# Mutational analysis of an antibody Fv designed against the EqxS carrier domain

The starting design was an antibody Fv of 225 residues, modelled across the helices and adjoining loops of the carrier domain of equisetin synthetase (EqxS) from Fusarium heterosporum. All structures and outcomes here are computed predictions, and none was tested experimentally.

Target sequence: EILTPSEQRLSELWRRVLPLDPGTLTHESDFFLIGGNSILLVKLQTLLRQVSWTAPKLVTLMGSSTLGAMAGVLEDCG

Starting design: VH: EVTLKESGPALVKPTQTLTLTCTFSGFSLNSFIIAVGWIRQPPGKALEWLANIYYDDSKSYNPSLKNRLTISKDTSKNQVVLTMTNMDPVDTATYYCARSNLLSIDVWGQGTMVTVSS VL: DIQMTQSPSSLSASVGDRVTITCLASEDIYLTLAWYQQKPGKAPKLLIYAADVLESGVPSRFSGSGSGTDYTLTISSLQPEDFATYYCQQNYNNTYTFGGGTKVEIK

Co-folded model of the target and the binder:
Amino acid sequence: EILTPSEQRLSELWRRVLPLDPGTLTHESDFFLIGGNSILLVKLQTLLRQVSWTAPKLVTLMGSSTLGAMAGVLEDCG
Amino acid sequence: EVTLKESGPALVKPTQTLTLTCTFSGFSLNSFIIAVGWIRQPPGKALEWLANIYYDDSKSYNPSLKNRLTISKDTSKNQVVLTMTNMDPVDTATYYCARSNLLSIDVWGQGTMVTVSS
Amino acid sequence: DIQMTQSPSSLSASVGDRVTITCLASEDIYLTLAWYQQKPGKAPKLLIYAADVLESGVPSRFSGSGSGTDYTLTISSLQPEDFATYYCQQNYNNTYTFGGGTKVEIK
């Protein structure tokens, strides 16, 4: 499956946060099902702020936990 | 198609304030990860990042130039404005407007040459 | 506050040669490094982001590698259209810093 540009970039940040290599990531990969947890999601939010200055609230990231959904929230804050 | 276009004066006298406007199209500044910003390049020299602005008015500036730079946006016009005070001949450069998209600067304007001389 | 030292400042090579350009960061940038190509009179073009990820449409002869403070751009088989100046750029820690550039000339 071909990832969108935003999904591809976000997947690189996921790999830096996750403790083990998740392998091939797809649009439907779920952060919590591939080794993520609340502590690692906080680390992801922190990394987003380091590279982009802004990031969604933690509750928003938690509610959009697939790669595709999370990239979507990052692309369009409403 | 995403585009950015710089506009402003080609010639500025020393000590004057430079104001540059970037007009962009093909996207809206309504993203946590998209910024619009400015990079400059003196003739024959390296690229130098100046500033970025995000949808929520969060801003970042090159620390060595922060006291001279102000970046602002007008969302209704799809414009970002850079103001740089106390211009000097060493500030002669091509000024680029560009879009940042998580981990990269992915779209650049064509640039506008600004010469600072008396 | 992160400084990028790029080397060499220029090089000449023949078509088909393997070309290597390096960037050293003054501190760890955790793979948040991009590479750009700039041809005379033109705006820069993104080649690689996140140290080793090729931007869509970029030829596979370009590759990036490295970690920590040391990063490398490699052109595996130099082509005539690769005559350009190359820049690395860190995008870690809320600032962007470019390297000094490497001018690649084709013999």

Residues are numbered sequentially along each chain, not by an antibody scheme. In CDR-H1, heavy-chain Phe32 lay between target Thr54–Pro56 and the target's C-terminal segment, while CDR-H2 covered target Ser52–Thr54. In CDR-H3, heavy-chain Leu102 and Leu103 met a hydrophobic patch formed by target Leu13, Leu48 and Val51. Both chains converged on target Arg9, which formed a salt bridge with light-chain Glu55. The light chain also reached target Glu12, Arg16, Gln50 and Trp53.

At each step, a script mutated the best design so far, called the reference, and the variant was compared with it.

## 1. Heavy-chain Y55M

The heavy-chain Y55M variant showed far poorer predicted binding. In the reference, this CDR-H2 tyrosine rested against target Thr54 and Cys77. The variant could not be placed reliably, so its contacts were unknown. A flat, rigid ring may span these two target loops better than a flexible methionine.

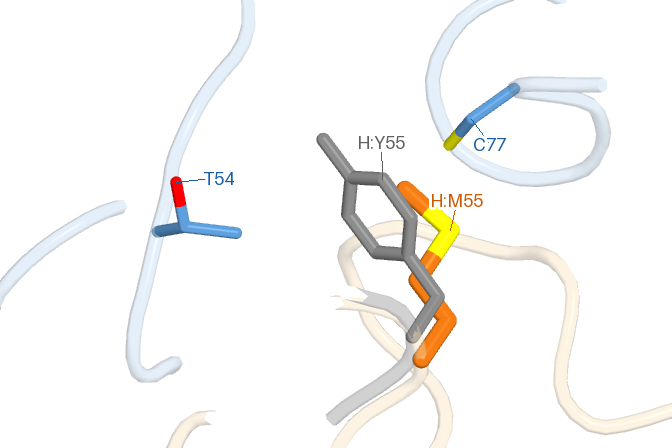
Heavy-chain Y55M beside target Thr54 and Cys77, with the old side chain in gray, the new one in orange and target residues in blue. The close-ups each come from a single predicted structure, whose polar contacts are dashed; only those that persist from model to model count as bonds in the text.

## 2. Light-chain Y49D and N94F

The light-chain Y49D/N94F variant was predicted to lose much of its affinity. Framework Tyr49 of the light chain had lain against target Arg9, while light-chain Asn94 had touched target Trp53 and shared a backbone hydrogen bond with target Gln50. No dependable binding geometry emerged, and this step could not separate the loss of one ring from the addition of another.

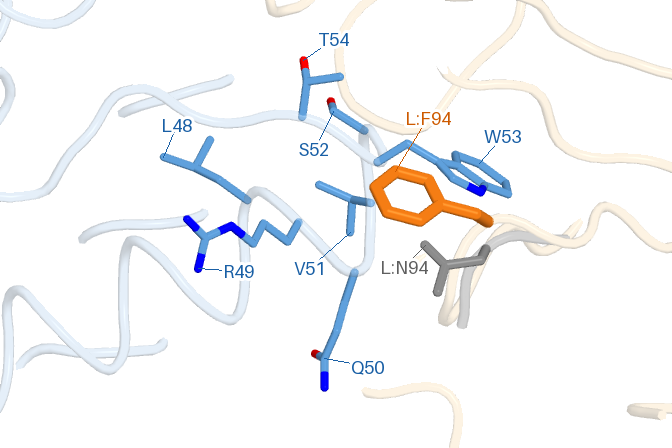
Light-chain N94F, overlaid on the reference pose, with target Leu48 through Thr54.

## 3. Heavy-chain N101Y

The binder carrying heavy-chain N101Y outperformed the reference in predicted binding. The asparagine, in CDR-H3, had offered only a backbone hydrogen bond to target Arg9. Tyrosine kept that bond, packed against target Pro5, Ser6 and Arg9, and hydrogen-bonded to target Glu75 and the backbone of target Ser6. Its long, polar-tipped ring probably engaged surface beyond the reach of asparagine. This variant became the reference.

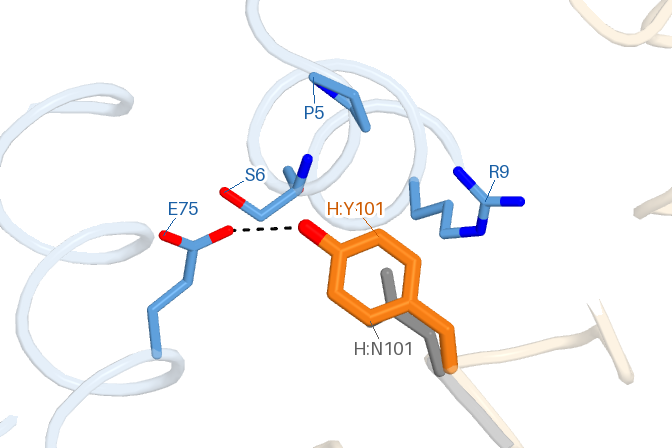
Heavy-chain N101Y with target Pro5, Ser6, Arg9 and Glu75.

## 4. Light-chain T32F

As for light-chain T32F, the binder ended up with much weaker predicted binding. This CDR-L1 threonine had only grazed target Arg16 and Val51, and the variant's placement was uncertain. Sparse contact need not mean spare room: a phenyl ring may have crowded the target or the neighbouring antibody loops.

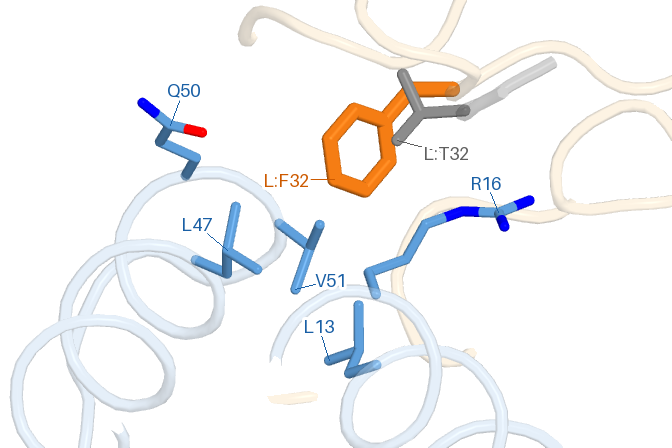
Light-chain T32F with target Leu13, Arg16, Leu47, Gln50 and Val51.

## 5. Heavy-chain S31V

The heavy-chain S31V variant showed far poorer computed binding. The serine had hydrogen-bonded to the backbone of target Leu74 and Glu75, at the end of a helix. Valine, which lacks a hydroxyl, retained only the packing against Glu75. Nearby CDR-H1 residues found new packing, but heavy-chain Asn30 and Phe32 lost backbone bonds to target Cys77 and Thr54, respectively. The serine probably helped hold the loop in register.

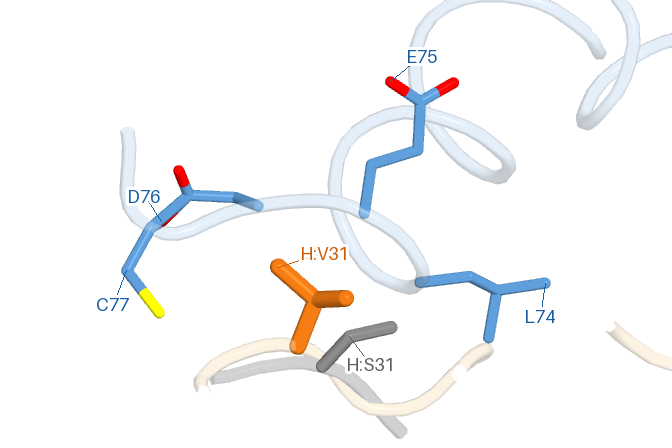
Heavy-chain S31V with target Leu74 through Cys77.

## 6. Heavy-chain F32V and light-chain Y49R

Combining heavy-chain F32V with light-chain Y49R was expected to cost a great deal of affinity. The phenylalanine had packed against target Thr54, Ala55, Pro56, Leu74 and Cys77, and the tyrosine against target Arg9. The new complex could not be modelled with confidence. Valine offers less surface, and arginine would bring positive charge near target Arg9, so either mutation might have contributed.

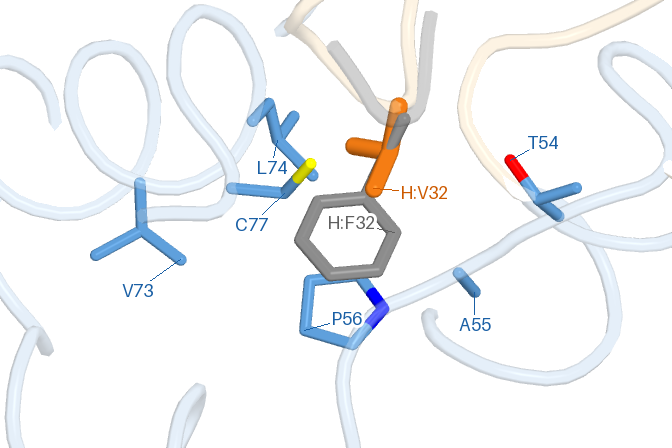
Heavy-chain F32V, overlaid on the reference pose, with target Thr54–Pro56, Val73, Leu74 and Cys77.

## 7. Light-chain Y49D

The binder carrying light-chain Y49D alone fell far short of the reference in predicted binding. Although aspartate could in principle pair with target Arg9, no reliable pose was obtained. The short carboxylate probably could not replace the broad ring against which the arginine had rested, and it may have repelled light-chain Glu55. This mutation could account for step 2, leaving the effect of light-chain N94F unresolved.

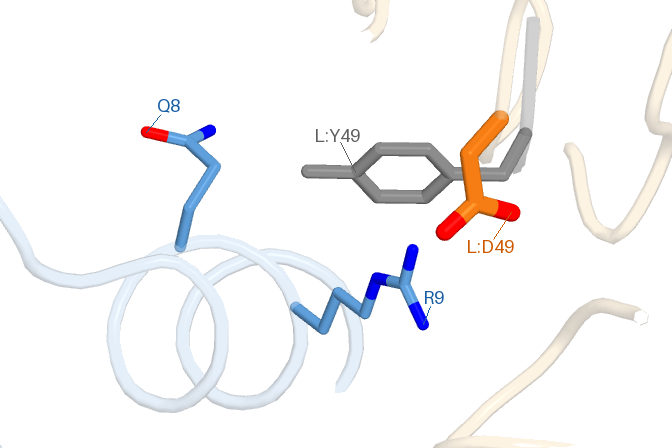
Light-chain Y49D with target Gln8 and Arg9.

## 8. Heavy-chain F32V and K59G

With heavy-chain F32V and K59G, the binder ended up binding worse in the model. Valine still touched target Thr54 and Cys77 but gave up Ala55, Pro56 and Leu74, and its backbone bonds shifted to target Trp53 and Cys77. Heavy-chain Asn30 and Ser31 lost their hydrogen bonds to the target, although CDR-H2 gained contacts. Heavy-chain position 59 only brushed target Trp53 as either residue. The rearrangement suggested the valine as the cause, but an effect of the flexible glycine could not be excluded.

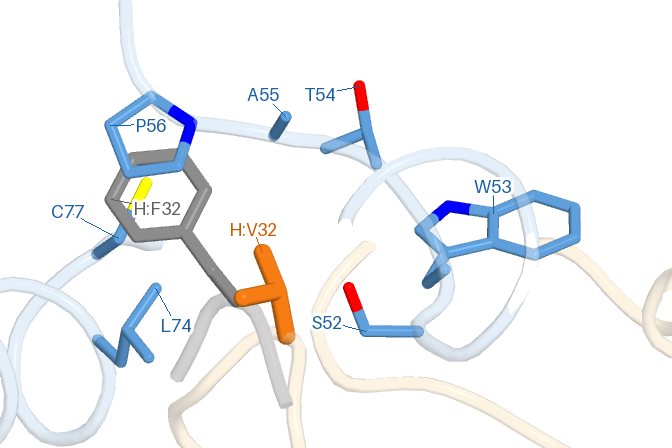
Heavy-chain F32V with target Ser52–Pro56, Leu74 and Cys77.

## 9. Heavy-chain S31F

The heavy-chain S31F variant showed much poorer predicted binding. Like valine, phenylalanine packed against target Glu75 without replacing the serine's hydrogen bonds. Other contacts were exchanged: heavy-chain Tyr101, for example, lost its bond to target Glu75 and gained one to target Ser6. Two nonpolar residues of different sizes had now fared similarly, pointing to the missing hydroxyl as the likely common cause.

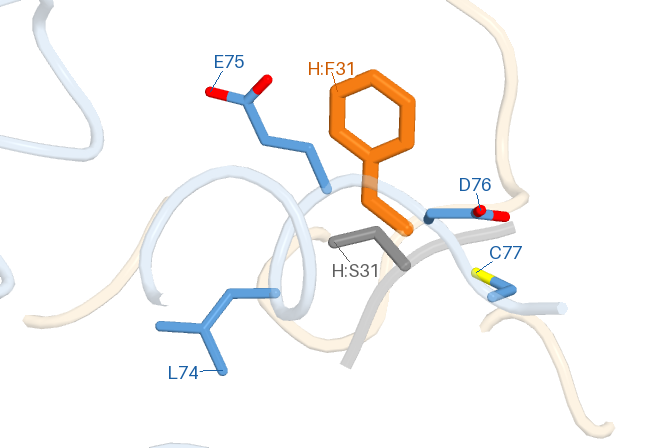
Heavy-chain S31F with target Leu74 through Cys77.

## 10. Heavy-chain S60A and light-chain Y92T

The variant with heavy-chain S60A and light-chain Y92T was predicted to lose affinity. Alanine preserved the serine's contact with target Trp53. In CDR-L3, the tyrosine had both packed against and hydrogen-bonded to target Gln50, which the shorter threonine scarcely reached. That loss was the more visible explanation, though neither mutation was tested alone.

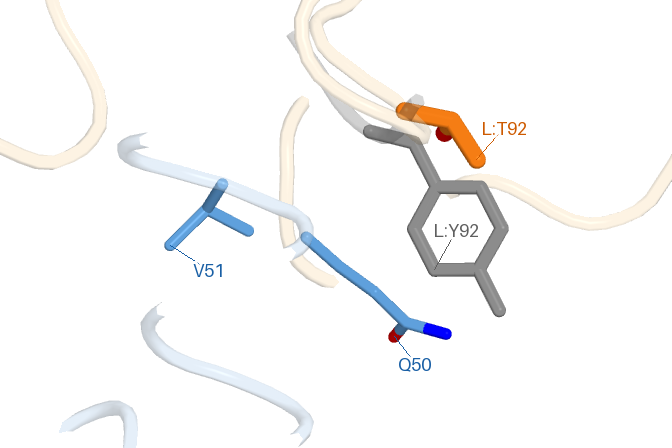
Light-chain Y92T with target Gln50 and Val51.

## 11. Light-chain V53A

The binder carrying light-chain V53A underperformed the reference in modelled binding. The CDR-L2 valine had rested against target Glu12, whereas alanine made only marginal contact. Glutamate has a nonpolar stem beneath its charge, and covering it may have been the valine's contribution.

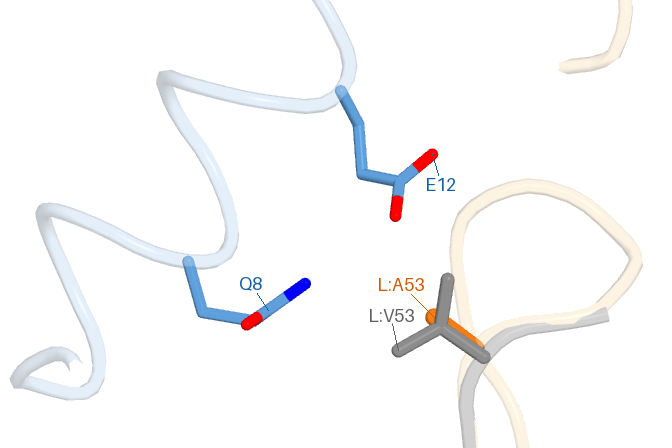
Light-chain V53A with target Gln8 and Glu12.

## 12. Heavy-chain Y54G

As for heavy-chain Y54G, the binder was predicted to bind about as well as before. The tyrosine had covered target Ser52, Trp53 and Thr54 and hydrogen-bonded to the Ser52 backbone, whereas glycine made no persistent contact. However, heavy-chain Ala35 and Asn52 now packed against target Trp53, and heavy-chain Asp56 hydrogen-bonded to target Thr54. These gains may have offset the missing ring and the hydrogen bonds lost elsewhere. The mutation was not carried forward.

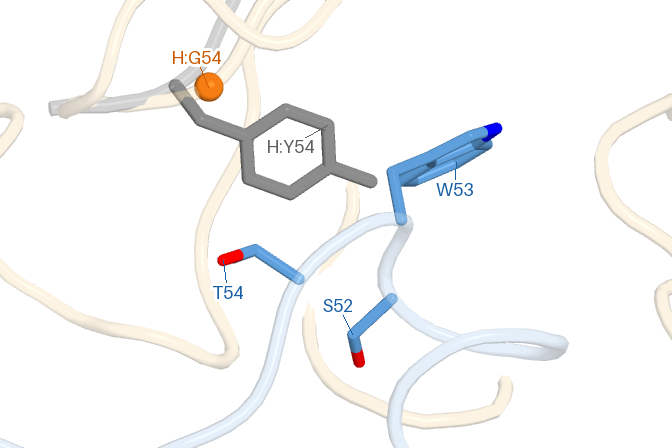
Heavy-chain Y54G with target Ser52, Trp53 and Thr54.

## 13. Heavy-chain F32L

The heavy-chain F32L variant showed far poorer predicted binding. Leucine preserved much of the packing but lost target Ala55 and the backbone bond to target Thr54. Heavy-chain Ser31 and Tyr54 also shed contacts. The site appeared to prefer an aromatic ring to a branched aliphatic group, although the contacts did not explain why the penalty exceeded that of the valine-containing variant in step 8.

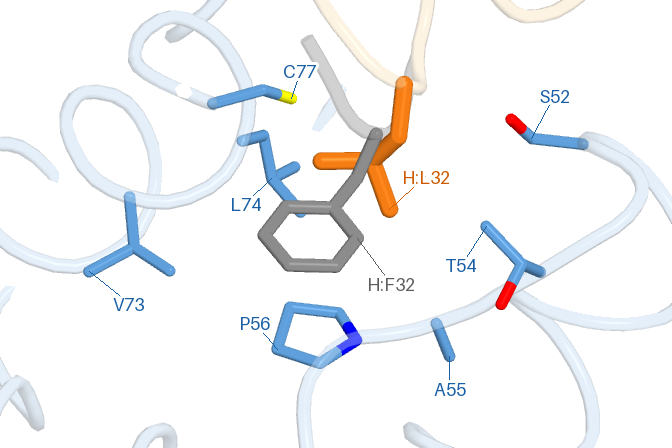
Heavy-chain F32L with target Ser52, Thr54–Pro56, Val73, Leu74 and Cys77.

## 14. Heavy-chain K59W and light-chain Y92A

Together, heavy-chain K59W and light-chain Y92A were computed to lower affinity sharply. Tryptophan, like lysine, hardly engaged target Trp53. Alanine only skimmed target Gln50 and Val51, giving up the tyrosine's hydrogen bond and packing. As in step 10, this suggested a role for light-chain Tyr92, but the bulky tryptophan may have carried its own cost.

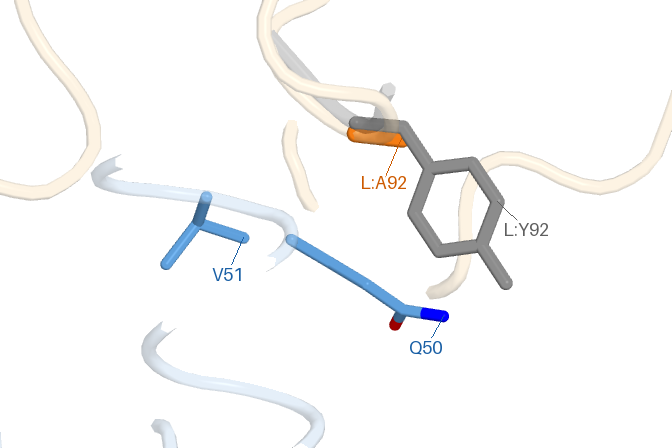
Light-chain Y92A with target Gln50 and Val51.

## 15. Heavy-chain L102Q

The binder carrying heavy-chain L102Q trailed the reference by a wide margin in predicted binding. The leucine had nestled against target Arg9, Leu13 and Leu48, with a backbone hydrogen bond to Arg9. The variant had no well-defined pose. Burying a polar amide in this largely hydrophobic patch would probably strip it of water without supplying suitable partners.

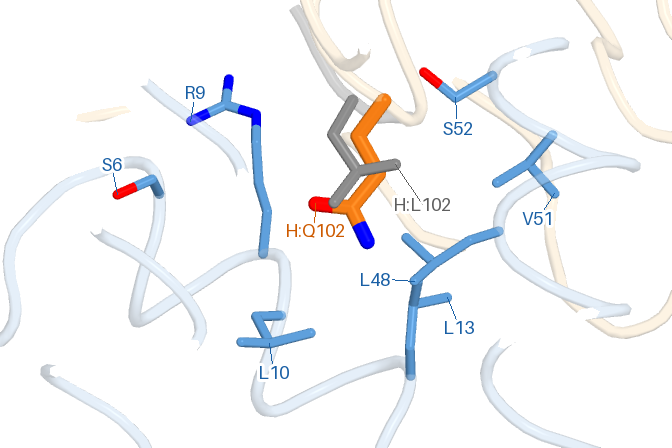
Heavy-chain L102Q, overlaid on the reference pose, with target residues including Arg9, Leu13 and Leu48.

## 16. Light-chain Y49R

With light-chain Y49R alone, the binder ended up far worse in predicted binding. The ring against target Arg9 was again removed, and the variant could not be positioned reliably. Charge repulsion may have contributed, but aspartate had also fared badly here, so loss of the tyrosine's packing was the simpler inference for both.

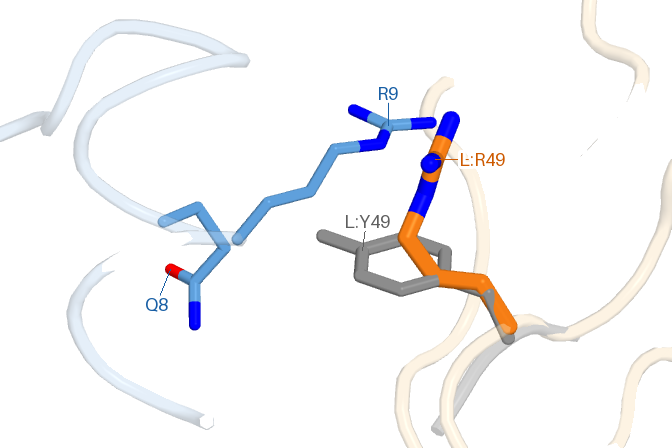
Light-chain Y49R, overlaid on the reference pose, with target Gln8 and Arg9.

## 17. Heavy-chain N30L and L103Y

The heavy-chain N30L/L103Y variant showed much poorer modelled binding. Heavy-chain Leu30 kept the backbone bond to target Cys77. Heavy-chain Tyr103 still packed against target Leu13 and Val51 and added a hydrogen bond to the backbone of target Arg9, while heavy-chain Leu102 lost its own bond to that arginine. The larger ring may have displaced CDR-H3, but these modest contact changes neither explained the size of the loss nor assigned it to one mutation.

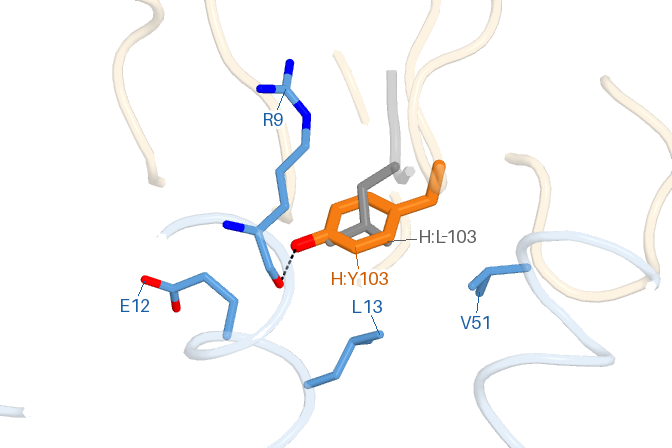
Heavy-chain L103Y with target Arg9, Glu12, Leu13 and Val51.

## 18. Heavy-chain F32Y and S60V

The heavy-chain F32Y/S60V variant was predicted to gain affinity. Tyrosine retained the phenylalanine's packing and backbone bonds and also reached target Val73, a contact present in the starting design but absent from the reference. Its hydroxyl made no evident hydrogen bond to the target. Valine lay against target Trp53 as serine had, perhaps offering the indole a better nonpolar surface. Either mutation or both could have produced the gain, and both were kept.

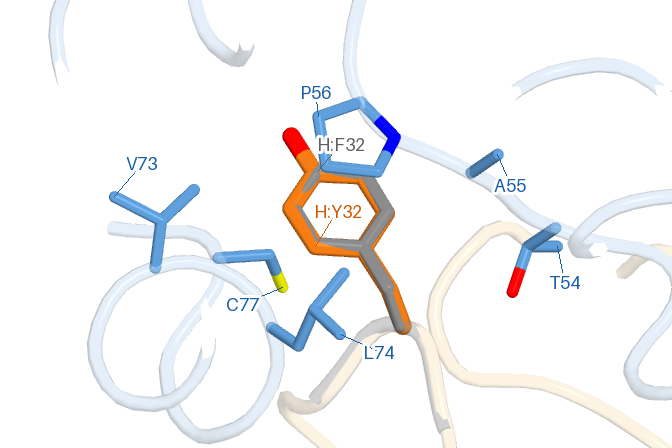
Heavy-chain F32Y with target Thr54–Pro56, Val73, Leu74 and Cys77.

## Final design and preferences of the target

The best design came from step 18 and carried heavy-chain F32Y, S60V and N101Y. Its predicted binding was far better than that of the starting design, and its interface was modelled with confidence.

Final design: VH: EVTLKESGPALVKPTQTLTLTCTFSGFSLNSYIIAVGWIRQPPGKALEWLANIYYDDSKVYNPSLKNRLTISKDTSKNQVVLTMTNMDPVDTATYYCARSYLLSIDVWGQGTMVTVSS VL: DIQMTQSPSSLSASVGDRVTITCLASEDIYLTLAWYQQKPGKAPKLLIYAADVLESGVPSRFSGSGSGTDYTLTISSLQPEDFATYYCQQNYNNTYTFGGGTKVEIK

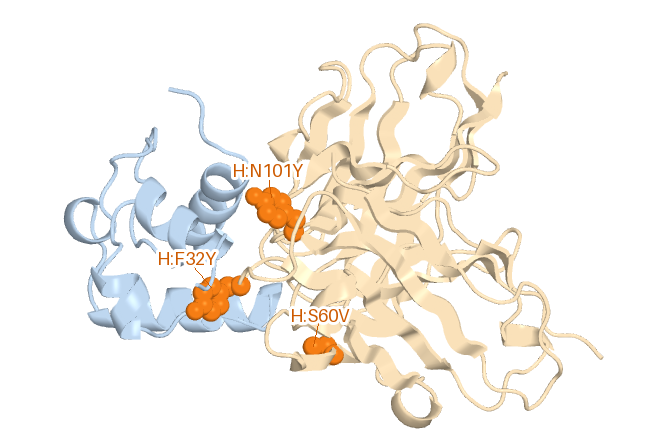
The final complex, with the target in pale blue, the binder in pale orange and side chains that differ from the start as orange spheres.

Around the target's C-terminal segment, the predictions favored an aromatic ring at heavy-chain position 32, a small hydrogen-bond donor at heavy-chain position 31, and tyrosines at heavy-chain positions 55 and 101, the latter linking target Ser6 and Glu75. Around target Arg9 and the adjacent hydrophobic patch, they favored the ring of light-chain Tyr49 and the nonpolar side chain of heavy-chain Leu102, with light-chain Val53 covering target Glu12. Support for heavy-chain Val60 and Leu103 and for light-chain Tyr92 was less direct, coming from paired mutations. Heavy-chain Tyr54 appeared replaceable despite its broad contact.

The predictions argued against either charge at light-chain position 49, a bulky ring at light-chain position 32 and a shorter side chain at light-chain position 53. In the heavy chain, they argued against nonpolar residues at position 31, non-aromatic replacements at positions 32 and 55, and a polar residue at position 102.